A methionine on a helix of the target, the swarming motility protein YbiA from Pirellulaceae, lies at the center of this site, with leucines and charged side chains around it. Every structure here is a computed model, and every effect on binding is a prediction rather than a measurement.

Target: MPCVAPSPVCAQLFPAAEDQILIRRVAEPGGWLSNMSPHPIVYEGLKWWHAEALFQALRLAPDDEAREAVREPRSPMMAKMIAKRFRTRHVVAPLSEADVENMRLCLALKLDAHADLRGKLIASGERLLVEDCSARGRRVNNLFWGAVRVQDEDCPLGYAWEGRNMLGRLWKEERAMLQTLIS

Starting binder: MTEEEQRKVIVKIIRELMKEGLTDEDEIYKRVEKRLEERDDYKFFEYWFTEPHLQRMVRRMVRYLLEA

Co-folded model of the target and the binder:
């Protein structure tokens, strides 16, 4: 993957790969890696319909009743929209180290609850995992959790990724842990 | 020592303890911590000594190994 060095404009470039797995819409092949996937999890004795709801709720105080409002909807888009109404109540700042640790917890709980996903993650081998935010734009959240495509003639595929891809990196950590256990 | 190599050491210790008959996550965690602290190369495991990284990881690894 020879093409990418940090540019004066962007310090977070990394190469694309032909066999990469894209975390995008739930219905797409990599959709099971999305917080929006319908993989219920259990946290502190309560069921959450999807990781998205729990992740949003963890930004709120443990005793904040708004957590239930975020948990109630089966739709992850509705849960996210409701959570947005409570952003002034955040006790965990978005994109902070604590926010990343909360995401790490959500992914762990998802794998705990769904052994078939553990198998899929192991089977993904060493493939690059990217949260593809290209259709959603270059907003700070999208460049933190995911990445967008940037045309780059020096890259073998004609483009590189711009973003921190924190979600993909957290999934890579989980994959490495599972692969260590079977080796 | 890479993070991957550190995890392999941790998994090896867990497997050895389970061969000795231990199945309790918290007992295994305490034994793993002690064995890591006793190694000549213990400095490479500083990340794992920071709360709650080792305890959380060992509990998950033990759980998954018991399910297998």
């Amino acid at each position: 993957m020879p093409c990418v060095a940090p540019s004066p404009v962007c310090a977070q470039l990394f190469p694309a790969a032909e066999d990469q797995i894209l975390i995008r819409r739930v219905a797409e092949p990599g959709g099971w890696l999305s917080n929006m996937s319908p993989h219920p999890i259990v946290y502190e004795g309560l069921k959450w319909w999807h990781a998205e709801a729990l992740f949003q709720a963890l930004r709120l105080a443990p005793d904040d009743e708004a957590r239930e409002a975020v948990r109630e909807p089966r739709s992850p888009m509705m849960a996210k929209m409701i959570a947005k109404r409570f952003r002034t109540r955040h006790v965990v700042a978005p994109l902070s180290e604590a926010d990343v640790e909360n995401m790490r917890l959500c992914l762990a709980l998802k794998l705990d609850a769904h052994a078939d996903l553990r198998g899929k993650l192991i089977a993904s081998g060493e493939r690059l995992l990217v949260e593809d935010c290209s259709a959603r734009g270059r907003r700070v959240n999208n460049l933190f959790w995911g990445a967008v495509r940037v045309q780059d003639e020096d890259c073998p595929l004609g483009y590189a990724w711009e973003g921190r891809n924190m979600l993909g990196r957290l999934w890579k950590e989980e994959r490495a842990m599972l692969q260590t256990l079977i080796s | 020592m890479t993070e991957e190599e550190q995890r392999k050491v941790i998994v090896k210790i867990i497997r050895e303890l389970m061969k000795e008959g231990l199945t309790d996550e918290d007992e295994i965690y305490k034994r793993v911590e002690k064995r890591l602290e006793e190694r000549d190369d213990y400095k490479f495991f500083e990340y794992w000594f920071t709360e709650p990284h080792l305890q959380r990881m060992v509990r998950r690894m033990v759980r998954y190994l018991l399910e297998a």

The binder has 68 residues, so any residue numbered above 100 is the target's. Binder helix 4 lays M57, M61, Y64 and L65 over the patch around M177 and L181, while its R60, R63 and E67 form salt bridges. Helix 1 adds V11 and R15. Each design mutates the reference, the best binder so far.

Problem: Any binding benefit from R to D at position 7 and R to Y at position 15? R7 grazes A176 and M177, and R15 hydrogen-bonds to the L181 backbone.

Solution: None. The pair is a large predicted liability. D7 brushes E173 and M177, and Y15 finds no stable partner. The lost hydrogen bond and an acid near E173 may both contribute.

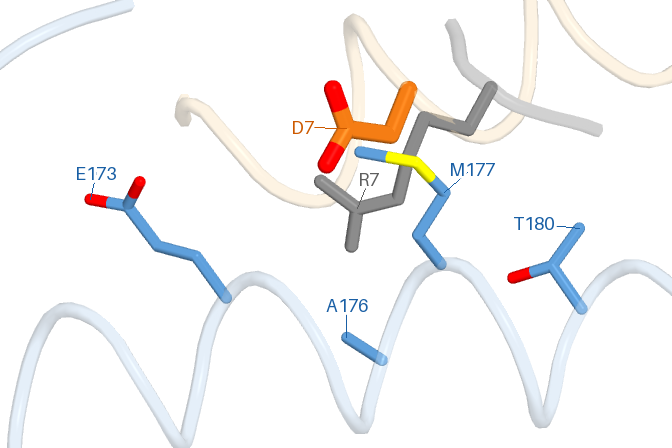
R to D at position 7, with the old side chain gray, the new one orange and target E173, A176, M177 and T180 blue. Here and below, any dashes link polar atoms that lie close in one sampled model; the text counts only contacts that most of the models share.

Problem: What's the likely effect of K to R at position 8 and E to G at position 67? K8 skims T180, and E67 pairs with R118.

Solution: Likely a large loss in binding, with no reliable pose. Glycine cannot form the salt bridge and may loosen helix 4, but neither mutation is tested alone.

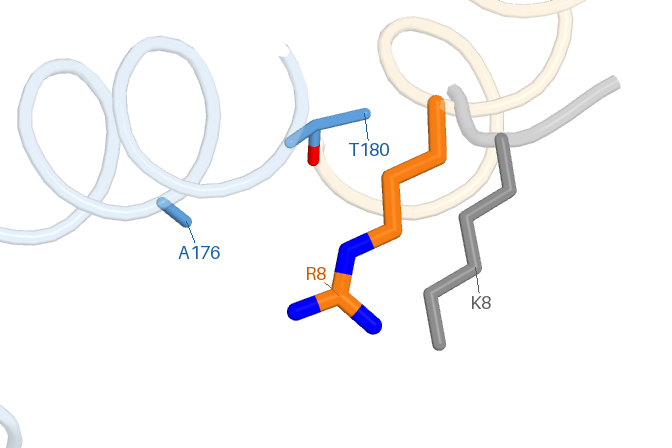
K to R at position 8, with target A176 and T180.

Problem: Claim: Y to K at position 64 with L to I at position 65 improves on the reference. Y64 hydrogen-bonds to D112 and rests against it, R118, M177, L178 and L181; L65 touches L181. Agree or disagree?

Solution: Disagree; predicted binding is far worse, and the pose is uncertain. Plausibly, lysine is a poor substitute for a ring among nonpolar side chains.

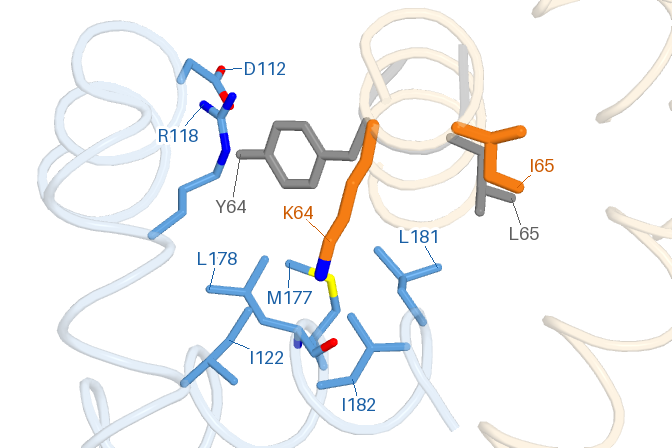
Y to K at position 64 and L to I at position 65, overlaid on the earlier pose, with target D112, R118, M177, L178 and L181.

Problem: Any binding benefit from E to Q at position 3? E3, on helix 1, has no lasting target contact.

Solution: No predicted benefit, no harm, so the reference stays. Q3 just reaches E173 and R7 gains a hydrogen bond to that residue's backbone, while Y64 stops packing against D112. These small shifts may cancel.

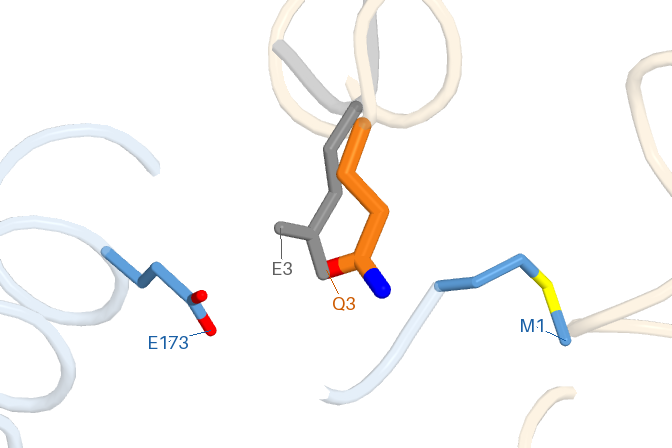
E to Q at position 3, with the old binder overlaid on the new pose, near target M1 and E173.

Problem: What's the likely effect of M to Q at position 61 and E to Q at position 67? M61 covers M177 and L181, and E67 pairs with R118.

Solution: Likely a large loss in binding, and no dependable pose emerges. A polar amide on the greasy patch and the missing charge at 67 are both suspects.

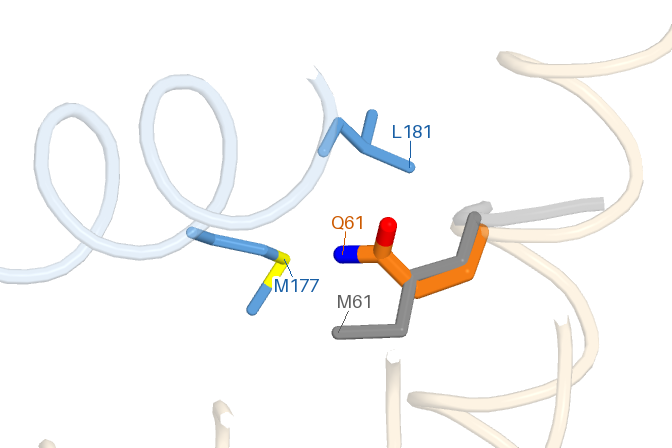
M to Q at position 61, with target M177 and L181.

Problem: Claim: R to Y at position 63, where R63 forms a salt bridge with D112, makes a better binder. Agree or disagree?

Solution: Disagree; it is predicted to bind worse. Y63 leans on D112 and hydrogen-bonds to its backbone, which apparently does not repay the lost charge pairing.

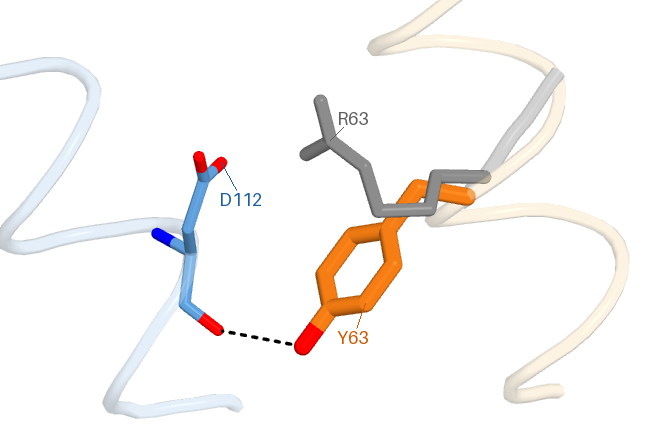
R to Y at position 63, with target D112.

Problem: Any binding benefit from E to K at position 4 and R to M at position 7? E4 holds no steady contact, and R7 grazes A176 and M177.

Solution: Yes, a predicted benefit, and this becomes the reference. K4 forms a salt bridge with E126, hydrogen-bonds to Q179 and lies along A176, Q179 and T180. M7 settles on A176, M177 and T180. Elsewhere, K8 replaces V11 against T180, Y64 eases off D112, and R56 pairs with E101 while nearing the like-charged R104. Better charge matching and nonpolar packing may both help.

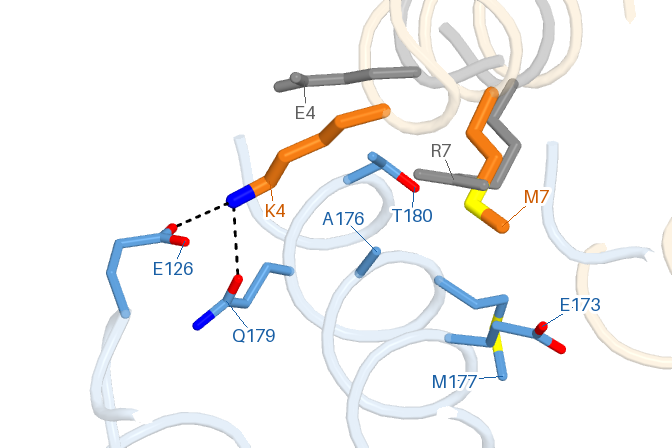
E to K at position 4 and R to M at position 7, with target E126, A176, M177, Q179 and T180.

Problem: What's the likely effect of F to Y at position 44 and Y to I at position 64? F44, on helix 3, is not engaged with the target; Y64 contacts D112, R118, M177, L178 and L181.

Solution: Likely a large loss in binding. Y44 is also unengaged, and I64 keeps only M177 and L181. The shorter side chain, unable to hydrogen-bond to D112, is the likelier cause.

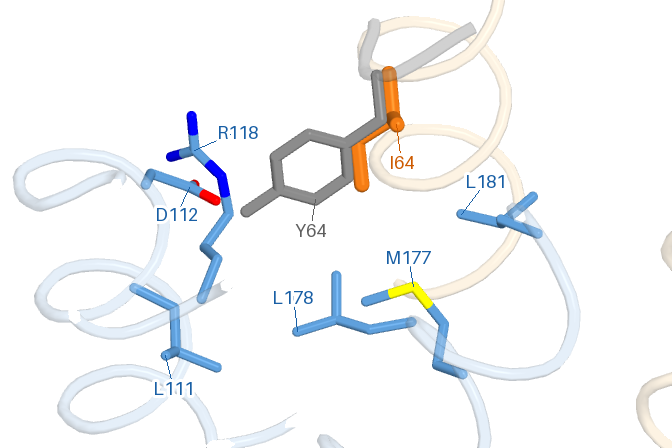
Y to I at position 64, with target D112, R118, M177, L178 and L181.

Problem: Claim: E to Q at position 3 with P to I at position 52 beats the reference. E3 now sits near the like-charged E173, and P52, on helix 4, has no stable contact. Agree or disagree?

Solution: Agree, predicted binding is far better, and both mutations are carried forward. Q3 hydrogen-bonds to E173, and I52 rests on E101. H53 gains a hydrogen bond to R104, R56 no longer crowds R104, and V11 returns to T180. Relieved repulsion and a reshaped helix 4 may both matter; Q3 alone was neutral, but on an earlier reference.

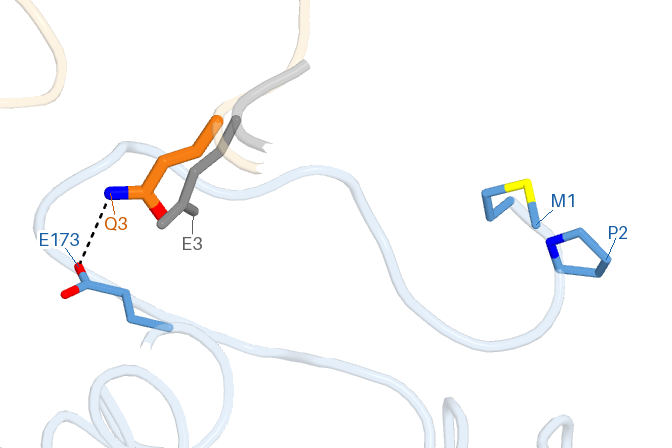
E to Q at position 3, with target M1, P2 and E173.

Problem: Any binding benefit from T to Y at position 50 and M to I at position 61? T50, in a loop, brushes E101, and M61 covers M177 and L181.

Solution: None; the predicted loss is large. Y50 finds no partner, and I61 lets go of M177. Although Y47 gains a hydrogen bond to R104, H53 loses its own, and I52 leaves E101. Either mutation could be disturbing the fit.

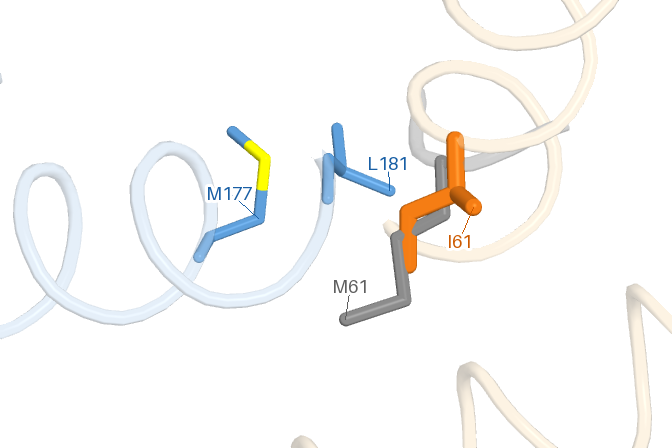
M to I at position 61, with target M177 and L181.

Problem: What's the likely effect of Y to H at position 64? Y64 hydrogen-bonds to D112 and touches R118, M177, L178 and L181.

Solution: Likely a loss in binding. H64 keeps the hydrogen bond and most of the packing but misses L178, suggesting that the larger ring's reach matters.

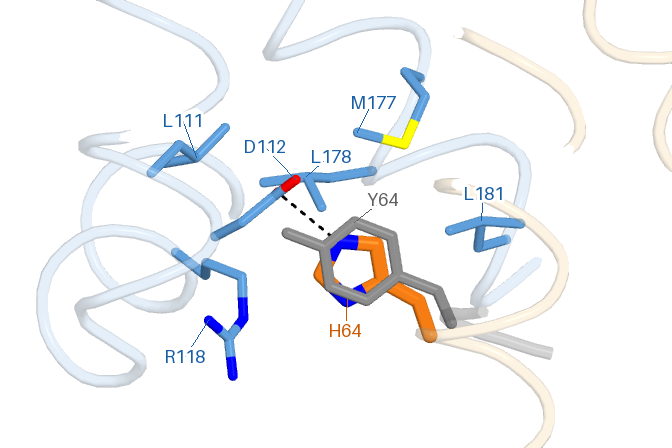
Y to H at position 64, with target D112, R118, M177, L178 and L181.

Problem: Claim: Q to A at position 6 makes a better binder. Q6, on helix 1, has no lasting target contact. Agree or disagree?

Solution: Agree, it is predicted to bind better and becomes the reference. A6 makes no contact either, so contacts do not explain the gain. Alanine may stabilize the helix.

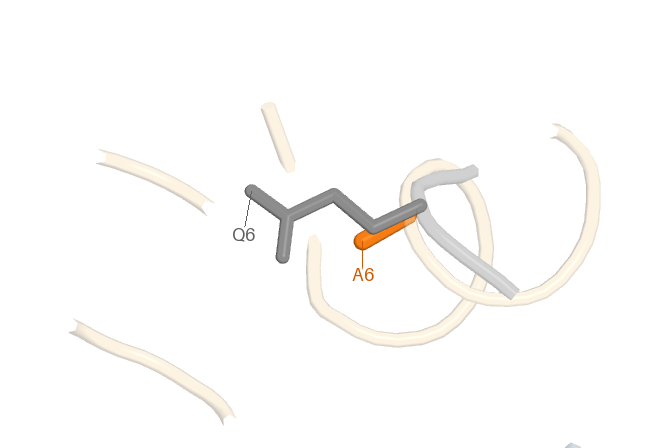
Q to A at position 6, with no target residue close enough to draw.

Problem: Any binding benefit from M to L at position 61 and L to Y at position 65? Both original residues touch L181, and M61 also touches M177.

Solution: None. This is a large predicted liability. L61 and Y65 keep the same partners, and R15 even gains a hydrogen bond to the S183 backbone. The contacts leave the loss unexplained; side-chain shape may matter.

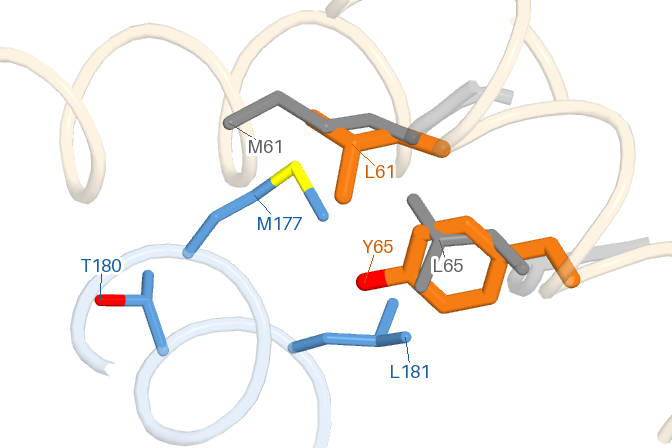
M to L at position 61 and L to Y at position 65, with target M177, T180 and L181.

Problem: What's the likely effect of L to I at position 65, where L65 rests against L181?

Solution: Likely no real change in binding, and the reference stays. I65, similar in size and character, keeps the contact. This points to K64 as the trouble in the earlier design that also carried I65.

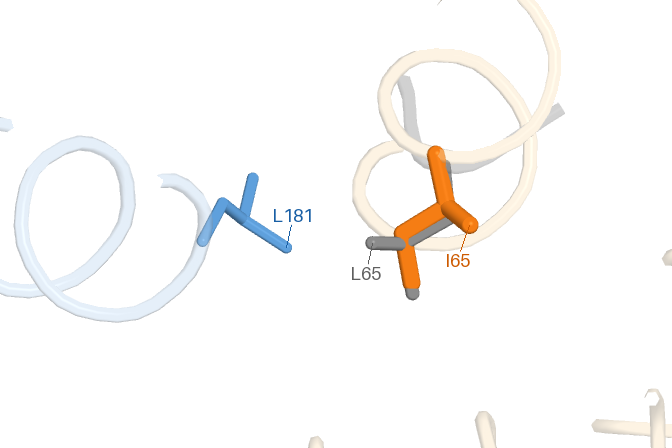
L to I at position 65, with target L181.

Problem: Claim: Q to M at position 3 with R to E at position 60 beats the reference. Q3 hydrogen-bonds to E173; R60 forms salt bridges with D112 and E174 and lies against A108 and M177. Agree or disagree?

Solution: Disagree; predicted binding is far worse. M3 touches E173 without a hydrogen bond, and E60 loses the salt bridges and faces the like-charged E174. The charge reversal looks costly.

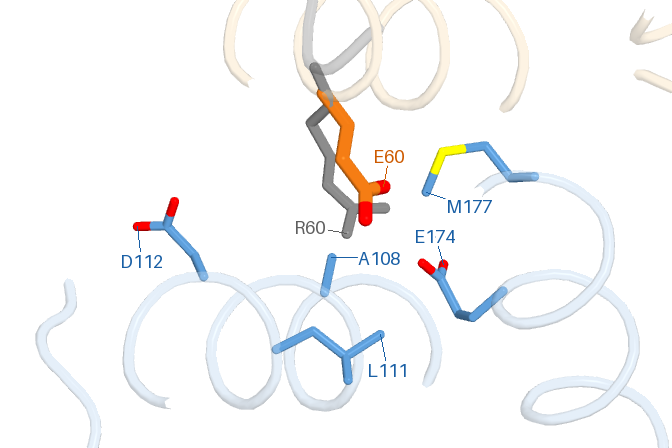
R to E at position 60, with target A108, D112, E174 and M177.

Problem: Any binding benefit from R to E at position 60 alone, where R60 bridges D112 and E174?

Solution: None; this mutation is enough for a large predicted loss. E60 still lies against A108 and M177, so repulsion replacing attraction is the likely reason. R56 also loses its salt bridge with E101.

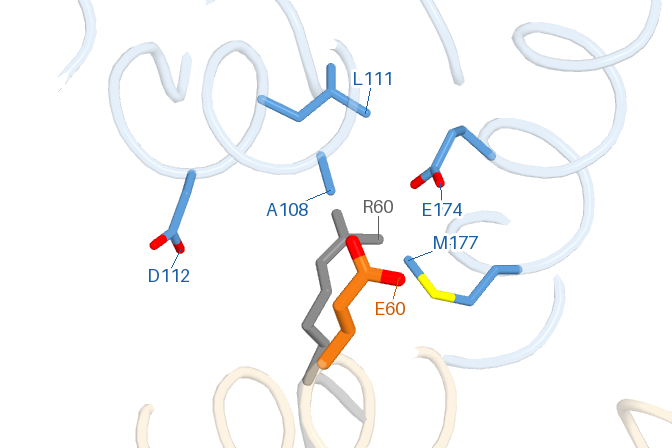
R to E at position 60 alone, with target A108, D112, E174 and M177.

Problem: What's the likely effect of R to A at position 63 and L to P at position 65? R63 now only grazes D112, and L65 touches L181.

Solution: Likely a large loss in binding, with no trustworthy pose. Proline may break the end of helix 4, though A63 could share the blame.

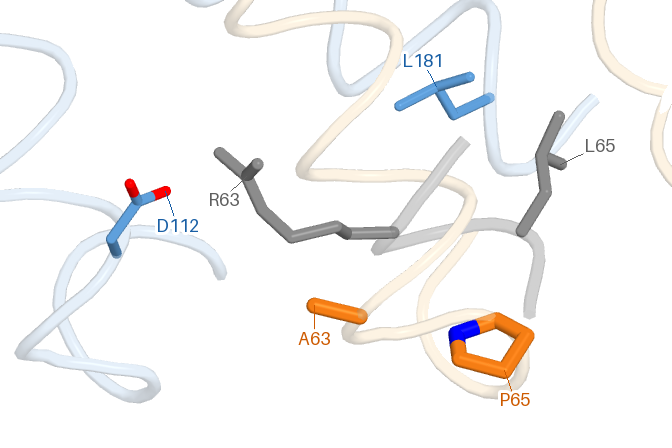
R to A at position 63 and L to P at position 65, with target D112 and L181.

The best design overall carries Q3, K4, A6, M7 and I52. It is predicted to bind far better than the start, with a confidently modelled interface.

Final binder: MTQKEAMKVIVKIIRELMKEGLTDEDEIYKRVEKRLEERDDYKFFEYWFTEIHLQRMVRRMVRYLLEA

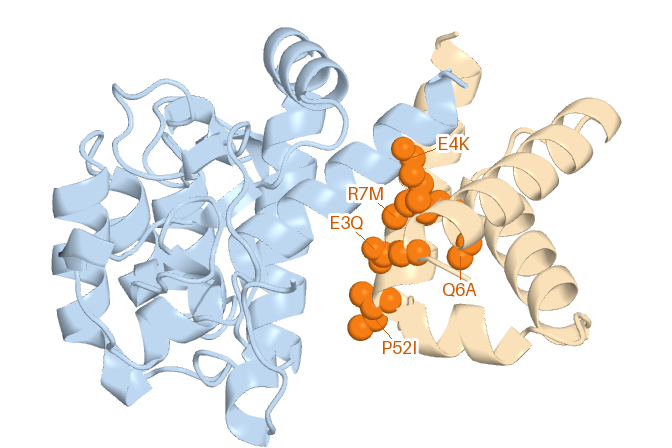
The final complex, with the target pale blue, the binder pale orange and the side chains that differ from the start as orange spheres.

The predictions favor nonpolar cover for the target's M177 and L181: methionines at binder positions 7, 57 and 61, and leucine or isoleucine at 65. Position 64 does best with tyrosine, which reaches both D112 and L178. The surrounding acids favor positive or neutral polar partners: R60 for D112 and E174 and, with less direct evidence, K4 for E126, R56 for E101, and Q3 and H53 for E173. Isoleucine at 52, alanine at 6 and arginine at 15 and 63 are worth keeping. The predictions argue against an acid at 60 or a smaller side chain at 64. Replacing M61 or E67, or putting proline at 65, also looks risky, although those mutations are only tested alongside others.